Q: How does a small binder grip a surface where basic side chains, acidic ones and exposed hydrophobic groups lie close together? That is the problem at this site on glutamine cyclotransferase from Aerococcaceae.

The target is: MKRKKSLLAFLMIASLCQPATTWAAEVDLLDKYPVKTPLFTQGLELDPTGKELILGTGLEGKSQLGKFNLQSGELEDAQNLPNNYFGEGITFTPNALWQLTWKEKKVLKRDPKTFEILDEIDINTEGWGICYDPDEKVIWRSDGTSTLYKHDPETFELLGQVKIMNGKLAASKLNELEWANGHIYANRLYRDEILKIDLASESVVETYDVRPMLDQTLNEEEIASVDTLNGIAHIEGDEFYITGKLYPYIYKVRLK

The starting minibinder, 63 residues long, is: MEKPKDRLKVWRLMYKILKEEGISIGISEELEIAIDQAFAQIKDNILYIDYNGKEYRVDLRKL

Predicted structure:
């Protein structure tokens, strides 16, 4: 029986032979824009013209949708959701602005220019994040799990789902979503990172660590008061606006 | 009882501790699983987080 000596030797060798680590990609800070009134951001999206930054907020009885003015730092032309709705992610398709609700399990179909609510459609799970793939012309939705749900952009009919992996582990708590350059960029609840998701491989292919940027731009009081990183809007190329719940800034960044 | 910001505060605390110890967070999902397991077994507002062969003790009342 070889149990005694080989066990001790294997423990020492295993301790010294750790697998190679992978480092998160860095976030390049390009600019920051003050937010004057704290917002519980659940959705961030540039309109189809690229000129208006649209922001949706959460919290029951307080949920809004409006235009965020980067120069004034204010949410303008805000429209309230019904008091019993908790607002979630937003995305534009050619014919609508779509806004999810949380436990209400509804998506609001809005006029893409006036934002008037035109219809409500039931969905099968909680609404968290949403984005539009203009190449395949499909909507993708998250629900706080590792699953993304595919929807018809006209009817919102459920077309399918995929489970997203990060290596051998499920990528959990997927939140706000943004489509850019053939990939989905995602927040995760309670994490200071952005995931880059490749749908063809159903996998995370890059992780961007936002924490160094937060440490450089926020003081100790601000760090204590901000909530989760949430809100990704594609500008062009590898440039994005990003923010978080109760953040004092919207950041312009490059995600290489 | 767990508050909405507790998981974020615990993640940020663990990030700081591991960085100071020179331990890279390779695949961040492993740490998230360890934190989730600690919350599932929480007693008296104390978390025991098993990560990278070490146990970390976090008192939620002191966050």
């Amino acid at each position: 029986m070889k149990r005694k000596k080989s066990l001790l030797a294997f423990l020492m060798i295993a301790s010294l032979c750790q697998p190679a680590t992978t480092w998160a990609a860095e976030v390049d800070l390009l600019d920051k824009y003050p937010v004057k009134t704290p917002l519980f951001t659940q959705g961030l999206e540039l309109d189809p013209t690229g000129k208006e930054l649209i922001l949706g907020t959460g919290l029951e009885g307080k949920s809004q949708l409006g235009k965020f003015n980067l120069q004034s730092g204010e949410l303008e032309d805000a429209q309230n959701l019904p008091n019993n709705y908790f607002g979630e992610g937003i995305t534009f398709t050619p014919n609508a602005l779509w806004q999810l609700t949380w436990k209400e399990k509804k998506v609001l179909k809005r006029d893409p220019k006036t934002f008037e609510i035109l219809d409500e459609i039931d969905i099968n799970t909680e609404g968290w994040g949403i984005c539009y793939d203009p190449d395949e012309k499909v909507i993708w939705r998250s629900d706080g799990t590792s699953t993304l749900y595919k929807h018809d952009p006209e009817t919102f009919e459920l077309l399918g789902q995929v489970k997203i992996m990060n290596g051998k582990l499920a990528a959990s708590k997927l939140n706000e979503l943004e489509w850019a350059n053939g990939h989905i960029y995602a927040n995760r609840l309670y994490r200071d990172e952005i995931l880059k998701i490749d749908l063809a491989s159903e996998s995370v292919v890059e992780t961007y660590d936002v924490r160094p940027m937060l440490d450089q731009t926020l003081n100790e009081e601000e760090i204590a008061s901000v909530d989760t990183l949430n809100g990704i809007a594609h500008i062009e190329g590898d440039e994005f606006y990003i923010t978080g719940k109760l953040y004092p800034y919207i950041y312009k960044v490059r995600l290489k | 009882m767990e508050k909405p910001k507790d998981r974020l505060k615990v993640w940020r605390l663990m990030y700081k501790i591991l960085k100071e110890e020179g331990i890279s967070i390779g695949i961040s999902e492993e740490l998230e699983i360890a934190i989730d397991q600690a919350f599932a077994q929480i007693k008296d507002n104390i978390l025991y987080i098993d990560y990278n062969g070490k146990e970390y003790r976090v008192d939620l009342r002191k966050l």

A: It has to match charge and shape locally, here mainly with two helices. All structures and shifts in binding are computed, from a model's assessment of predicted interfaces, and none is measured. Each mutant is compared with the template, the best design so far. Changes are always in the binder, and the partners a binder residue touches are always the target's.

Q: What does K5E do in the first helix?

A: Lys5 lies against target Asp227 and hydrogen-bonds to the Ser225 backbone. The mutant ranks worse. It has no reliable predicted pose, but a glutamate beside Asp227 would probably be repelled.

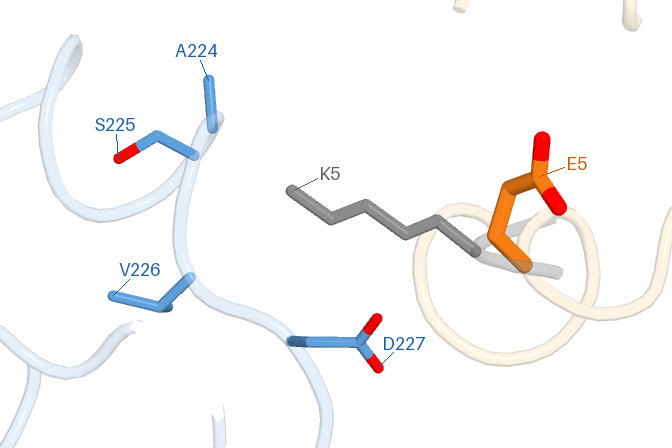
K5E near target Ala224, Ser225, Val226 and Asp227, with the old side chain gray, the new one orange and target residues blue. Only one of the repeated predictions is pictured each time, with dashes for its possible hydrogen bonds; the text counts only contacts that most of the models share.

Q: And R12I/I33H?

A: Arg12, in the first helix, forms a salt bridge with Asp192 while resting against the like-charged Arg211. Ile33, in the second, touches Leu169. The calculation disfavors the pair and gives no dependable pose. Losing the bridge may matter, though neither change is isolated.

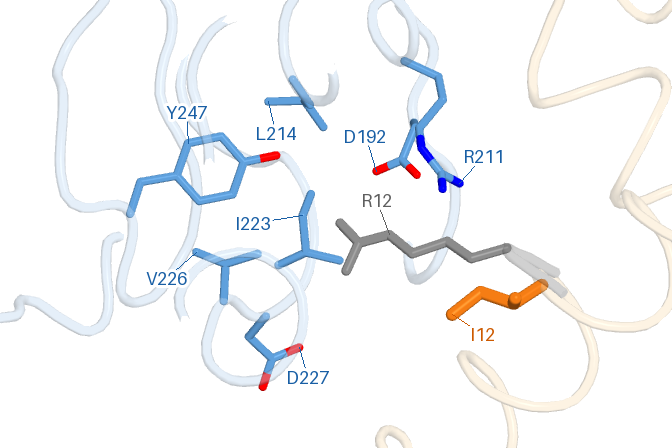
R12I laid onto the template's pose, near target Asp192, Arg211 and Asp227.

Q: What about D36W in the second helix?

A: Asp36 pairs with target Lys173. This mutant scores below the template. Its placement is uncertain, but tryptophan cannot supply that charge pairing, which likely explains the cost.

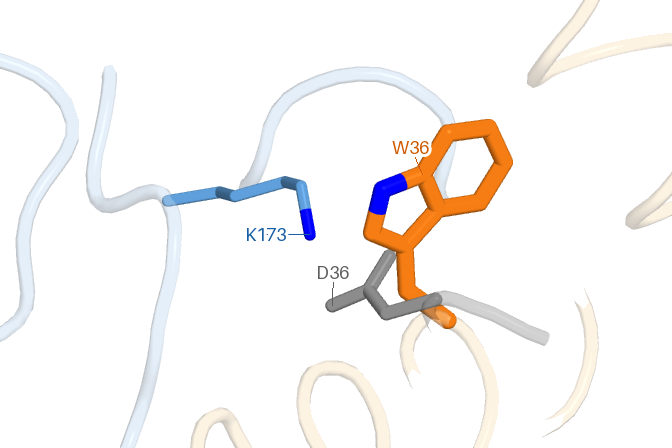
D36W laid onto the template's pose, beside target Lys173.

Q: How does R7P/E32D fare?

A: Arg7, in the first helix, leans on Tyr190. Glu32, in the second, hydrogen-bonds to Ser172 and forms salt bridges with Lys173, Arg188 and Arg191. The mutant ranks better and becomes the template. Both new residues keep those partners, while the pose shifts: binder Arg12 reaches the Val226 backbone and escapes the nearby charge of Arg211. This pair alone cannot show which change helps.

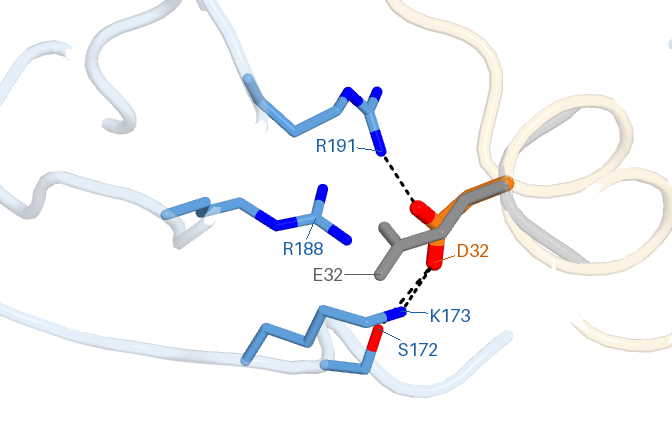
E32D among target Ser172, Lys173, Arg188 and Arg191.

Q: What if P7R puts the arginine back?

A: Pro7 rests on Tyr190. The reversal scores far above the template and is carried forward. Arg7 touches the same ring, and binder Trp11 now does too. Arginine probably suits the helix better, since proline lacks a backbone amide hydrogen. Only E32D now differs from the start, so the net gain belongs to the shorter acid.

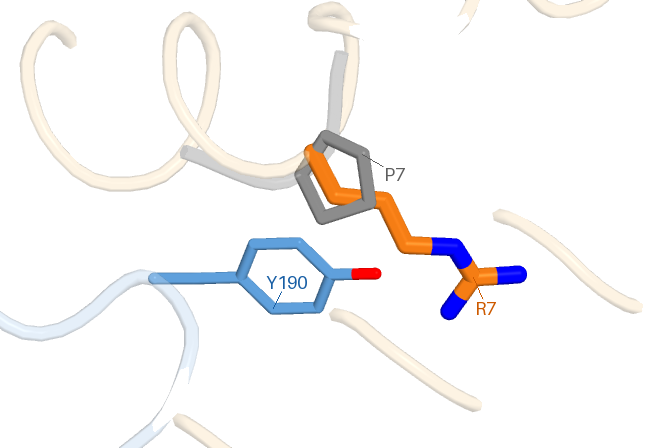
P7R beside target Tyr190.

Q: What happens with E29V in the second helix?

A: Glu29 pairs with Arg188, hydrogen-bonds to Asn166 and touches Leu169. Valine is strongly disfavored by the calculation. It keeps only the Leu169 contact, suggesting that hydrophobic packing cannot replace the polar interactions.

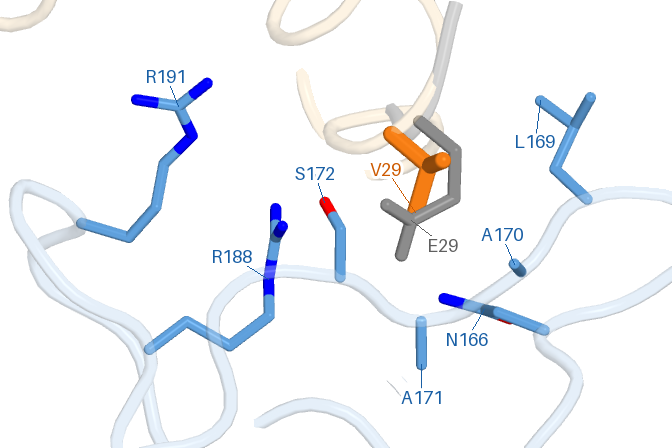
E29V near target Asn166, Leu169 and Arg188.

Q: And R12E/D32Q?

A: Arg12 engages Asp192, Arg211 and the backbones of Val226 and Asp227. Asp32 meets Ser172, Lys173 and Arg191. The mutant ranks far worse, and no trustworthy pose emerges. One change would set an acid against Asp192 and the other removes a charge facing basic residues, so either could be responsible.

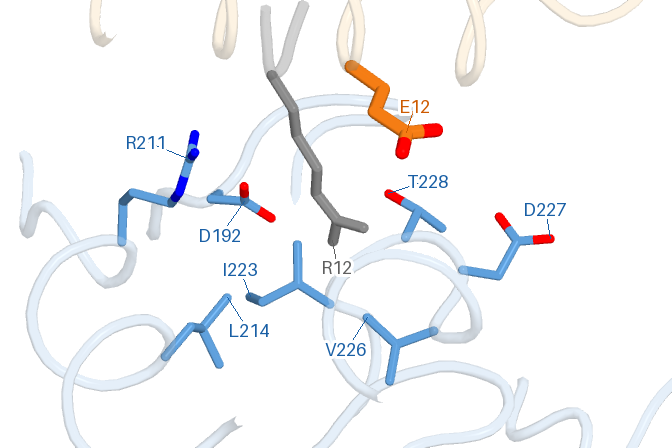
R12E laid onto the template's pose, near target Asp192, Arg211, Val226 and Asp227.

Q: What does I27N do?

A: Ile27, in the loop before the second helix, has no lasting contact with the target. The change is favored by the calculation and joins the template. Asn27 hydrogen-bonds to the Asn166 backbone, while binder Ile25 gains contact with Trp23 and binder Glu29 with the Ser172 backbone. The amide plausibly anchors the loop in a way isoleucine cannot.

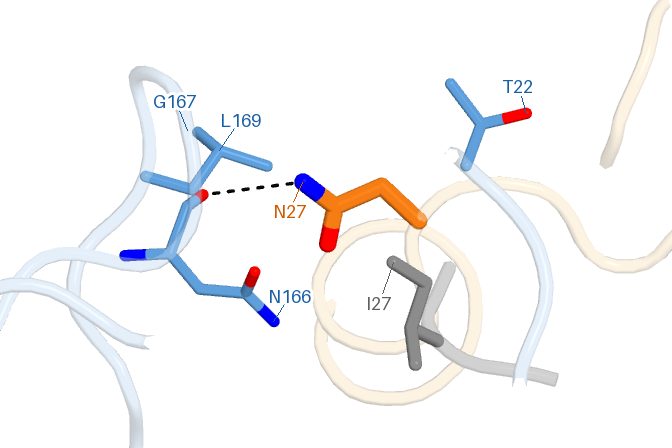
I27N, with the old binder laid onto the new pose, near target Asn166, Gly167 and Leu169.

Q: How about R12V?

A: Arg12 now hydrogen-bonds to the backbones of Ile223, Val226 and Asp227, besides its links to Asp192 and Arg211. Valine scores far below the template. The pose is unresolved, but a short nonpolar side chain presumably cannot sustain that network.

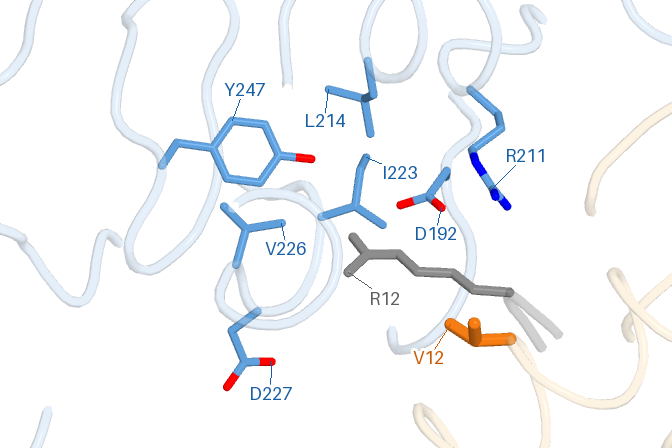
R12V laid onto the template's pose, near target Asp192, Ile223, Val226 and Asp227.

Q: And E29Y?

A: Glu29 here forms salt bridges with Arg188 and Arg191 and hydrogen bonds with Asn166 and Ser172. The mutant ranks far worse. Tyrosine fits against Asn166, Leu169 and Ala171 and even hydrogen-bonds to Arg188, but the salt bridges are gone. As with valine, the missing charge is the likely cause.

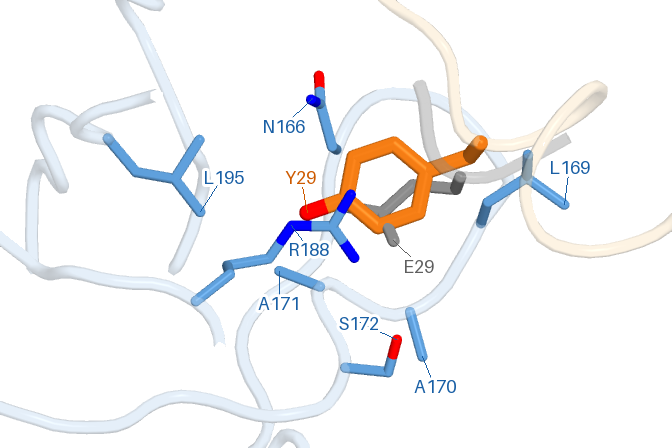
E29Y among target Asn166, Leu169, Ala171 and Arg188.

Q: What comes of M1R/R12M?

A: Met1, at the binder's tip, has no regular partner, whereas Arg12 holds Asp192 and the target backbone. The calculation strongly disfavors this mutant and cannot place it with confidence. Methionine offers length without arginine's charge or hydrogen-bond donors, which may explain it, although M1R could contribute.

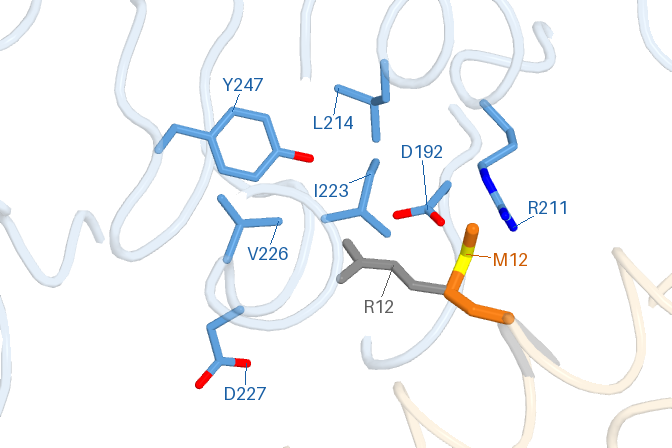
R12M laid onto the template's pose, near target Asp192, Ile223, Val226 and Asp227.

Q: What about I33S?

A: Ile33 sits against Leu169. The mutant ranks about level with the template, which stays as it is. Serine makes no persistent contact, but binder Glu30 picks up Leu169, perhaps compensating.

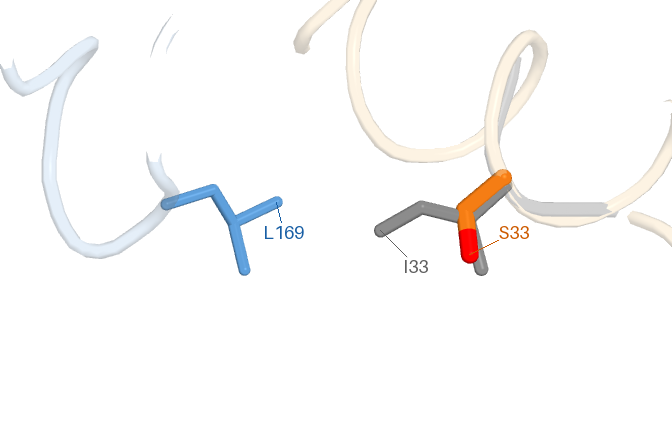
I33S beside target Leu169.

Q: How does K5E behave on this template?

A: Lys5 still lies against Asp227. This time the mutant scores far below the template. Glu5 finds no stable partner, and binder Ser28 loses its backbone hydrogen bond to Arg191. Repulsion from Asp227 is again a reasonable reading.

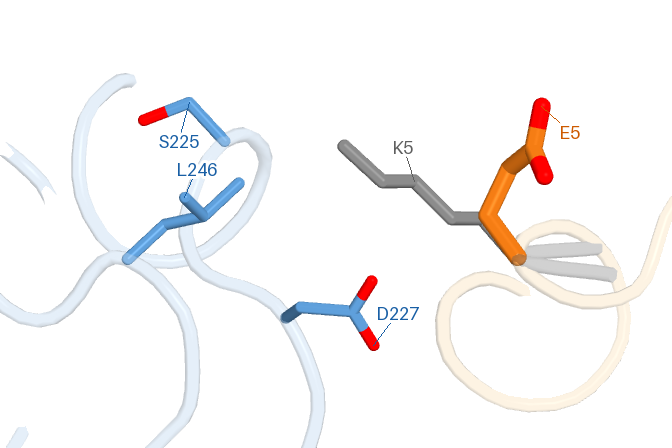
K5E near target Ser225, Asp227 and Leu246.

Q: And R7H/L8I?

A: Both first-helix residues touch Tyr190, and Leu8 also reaches Asp227 and Thr228. The pair ranks far worse, with no reliable pose to explain why. Isoleucine's branching near the backbone might disturb the fit, but its effect cannot be separated from histidine's.

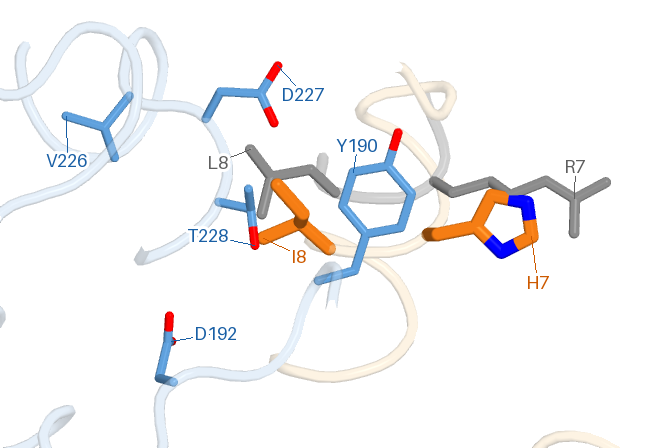
R7H/L8I near target Tyr190, Asp227 and Thr228.

Q: What does L8M do?

A: Leu8 nestles among Tyr190, Asp227 and Thr228. Methionine is disfavored by the calculation. It keeps those partners, yet binder Arg7 leaves Tyr190 and binder Arg12 loses its bonds to the Val226 and Asp227 backbones. Leucine's shape may help position its neighbors.

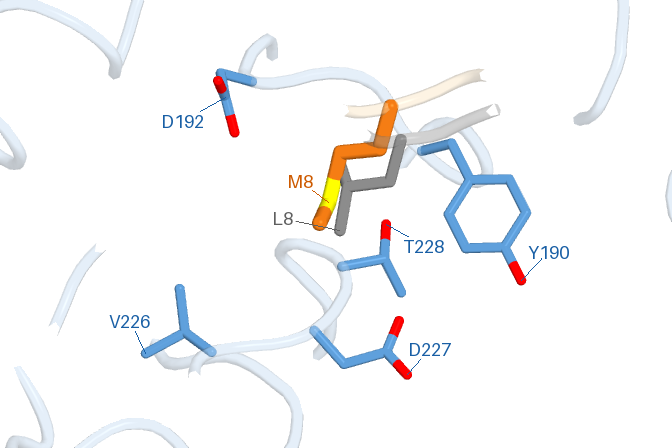
L8M among target Tyr190, Val226, Asp227 and Thr228.

Q: How about D32R?

A: Asp32 pairs with Lys173 and Arg191 and hydrogen-bonds to Ser172. The mutant scores far below the template. Arg32 keeps the Ser172 bond but brings positive charge close to Arg188 and Arg191, and binder Asp36 loses its bridge to Lys173. Repulsion probably drives the drop.

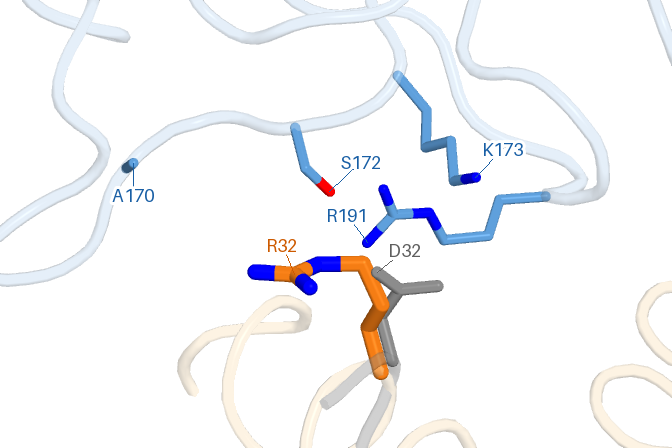
D32R near target Ala170, Ser172, Lys173 and Arg191.

Q: And R12L/N27F?

A: Arg12 ties Asp192 to nearby target backbone, and Asn27 bonds to the Asn166 backbone. The combination ranks far worse, and its pose is uncertain. Neither new side chain can make those polar bonds, so either loss may contribute.

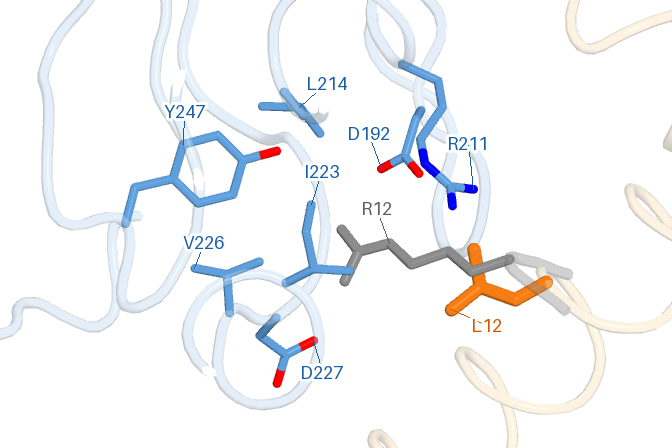
R12L laid onto the template's pose, near target Asp192, Ile223, Val226 and Asp227.

Q: Which design ranks best overall?

A: The one carrying I27N/E32D. It scores far above the start, with a confidently predicted interface.

Its sequence is: MEKPKDRLKVWRLMYKILKEEGISIGNSEELDIAIDQAFAQIKDNILYIDYNGKEYRVDLRKL

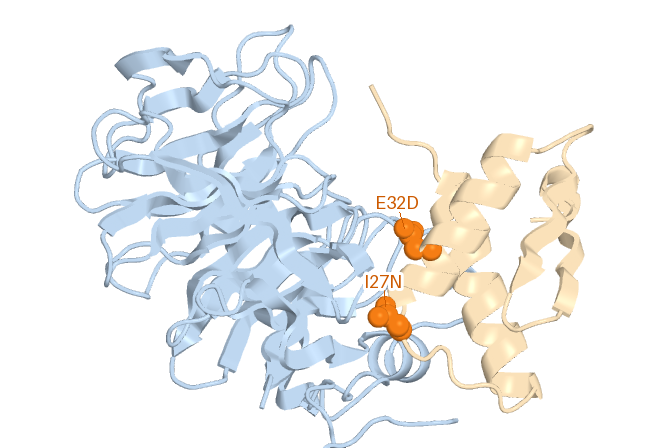
The final complex, with the target pale blue, the binder pale orange and the I27N/E32D side chains as orange spheres.

Q: So what does this target want from a binder?

A: The predictions favor acids on the second helix, facing target Lys173, Arg188 and Arg191: glutamate at binder position 29, aspartate over glutamate at 32, and aspartate at 36. In the preceding loop, they favor asparagine at 27, whose amide can reach the target backbone.

On the first helix, they favor Arg12 for target Asp192 and the nearby backbone, Lys5 beside target Asp227, and Arg7 and Leu8 against target Tyr190. Binder Trp11, Tyr15 and Ser28 also make contacts, but no mutant tests them. Position 33 tolerates serine.

They argue against reversing the charge at 5 or 32, trading the acids at 29 or 36 for hydrophobic or aromatic groups, proline at 7 and methionine at 8. Every mutant that replaces Arg12 also ranks worse, though only valine is tried alone.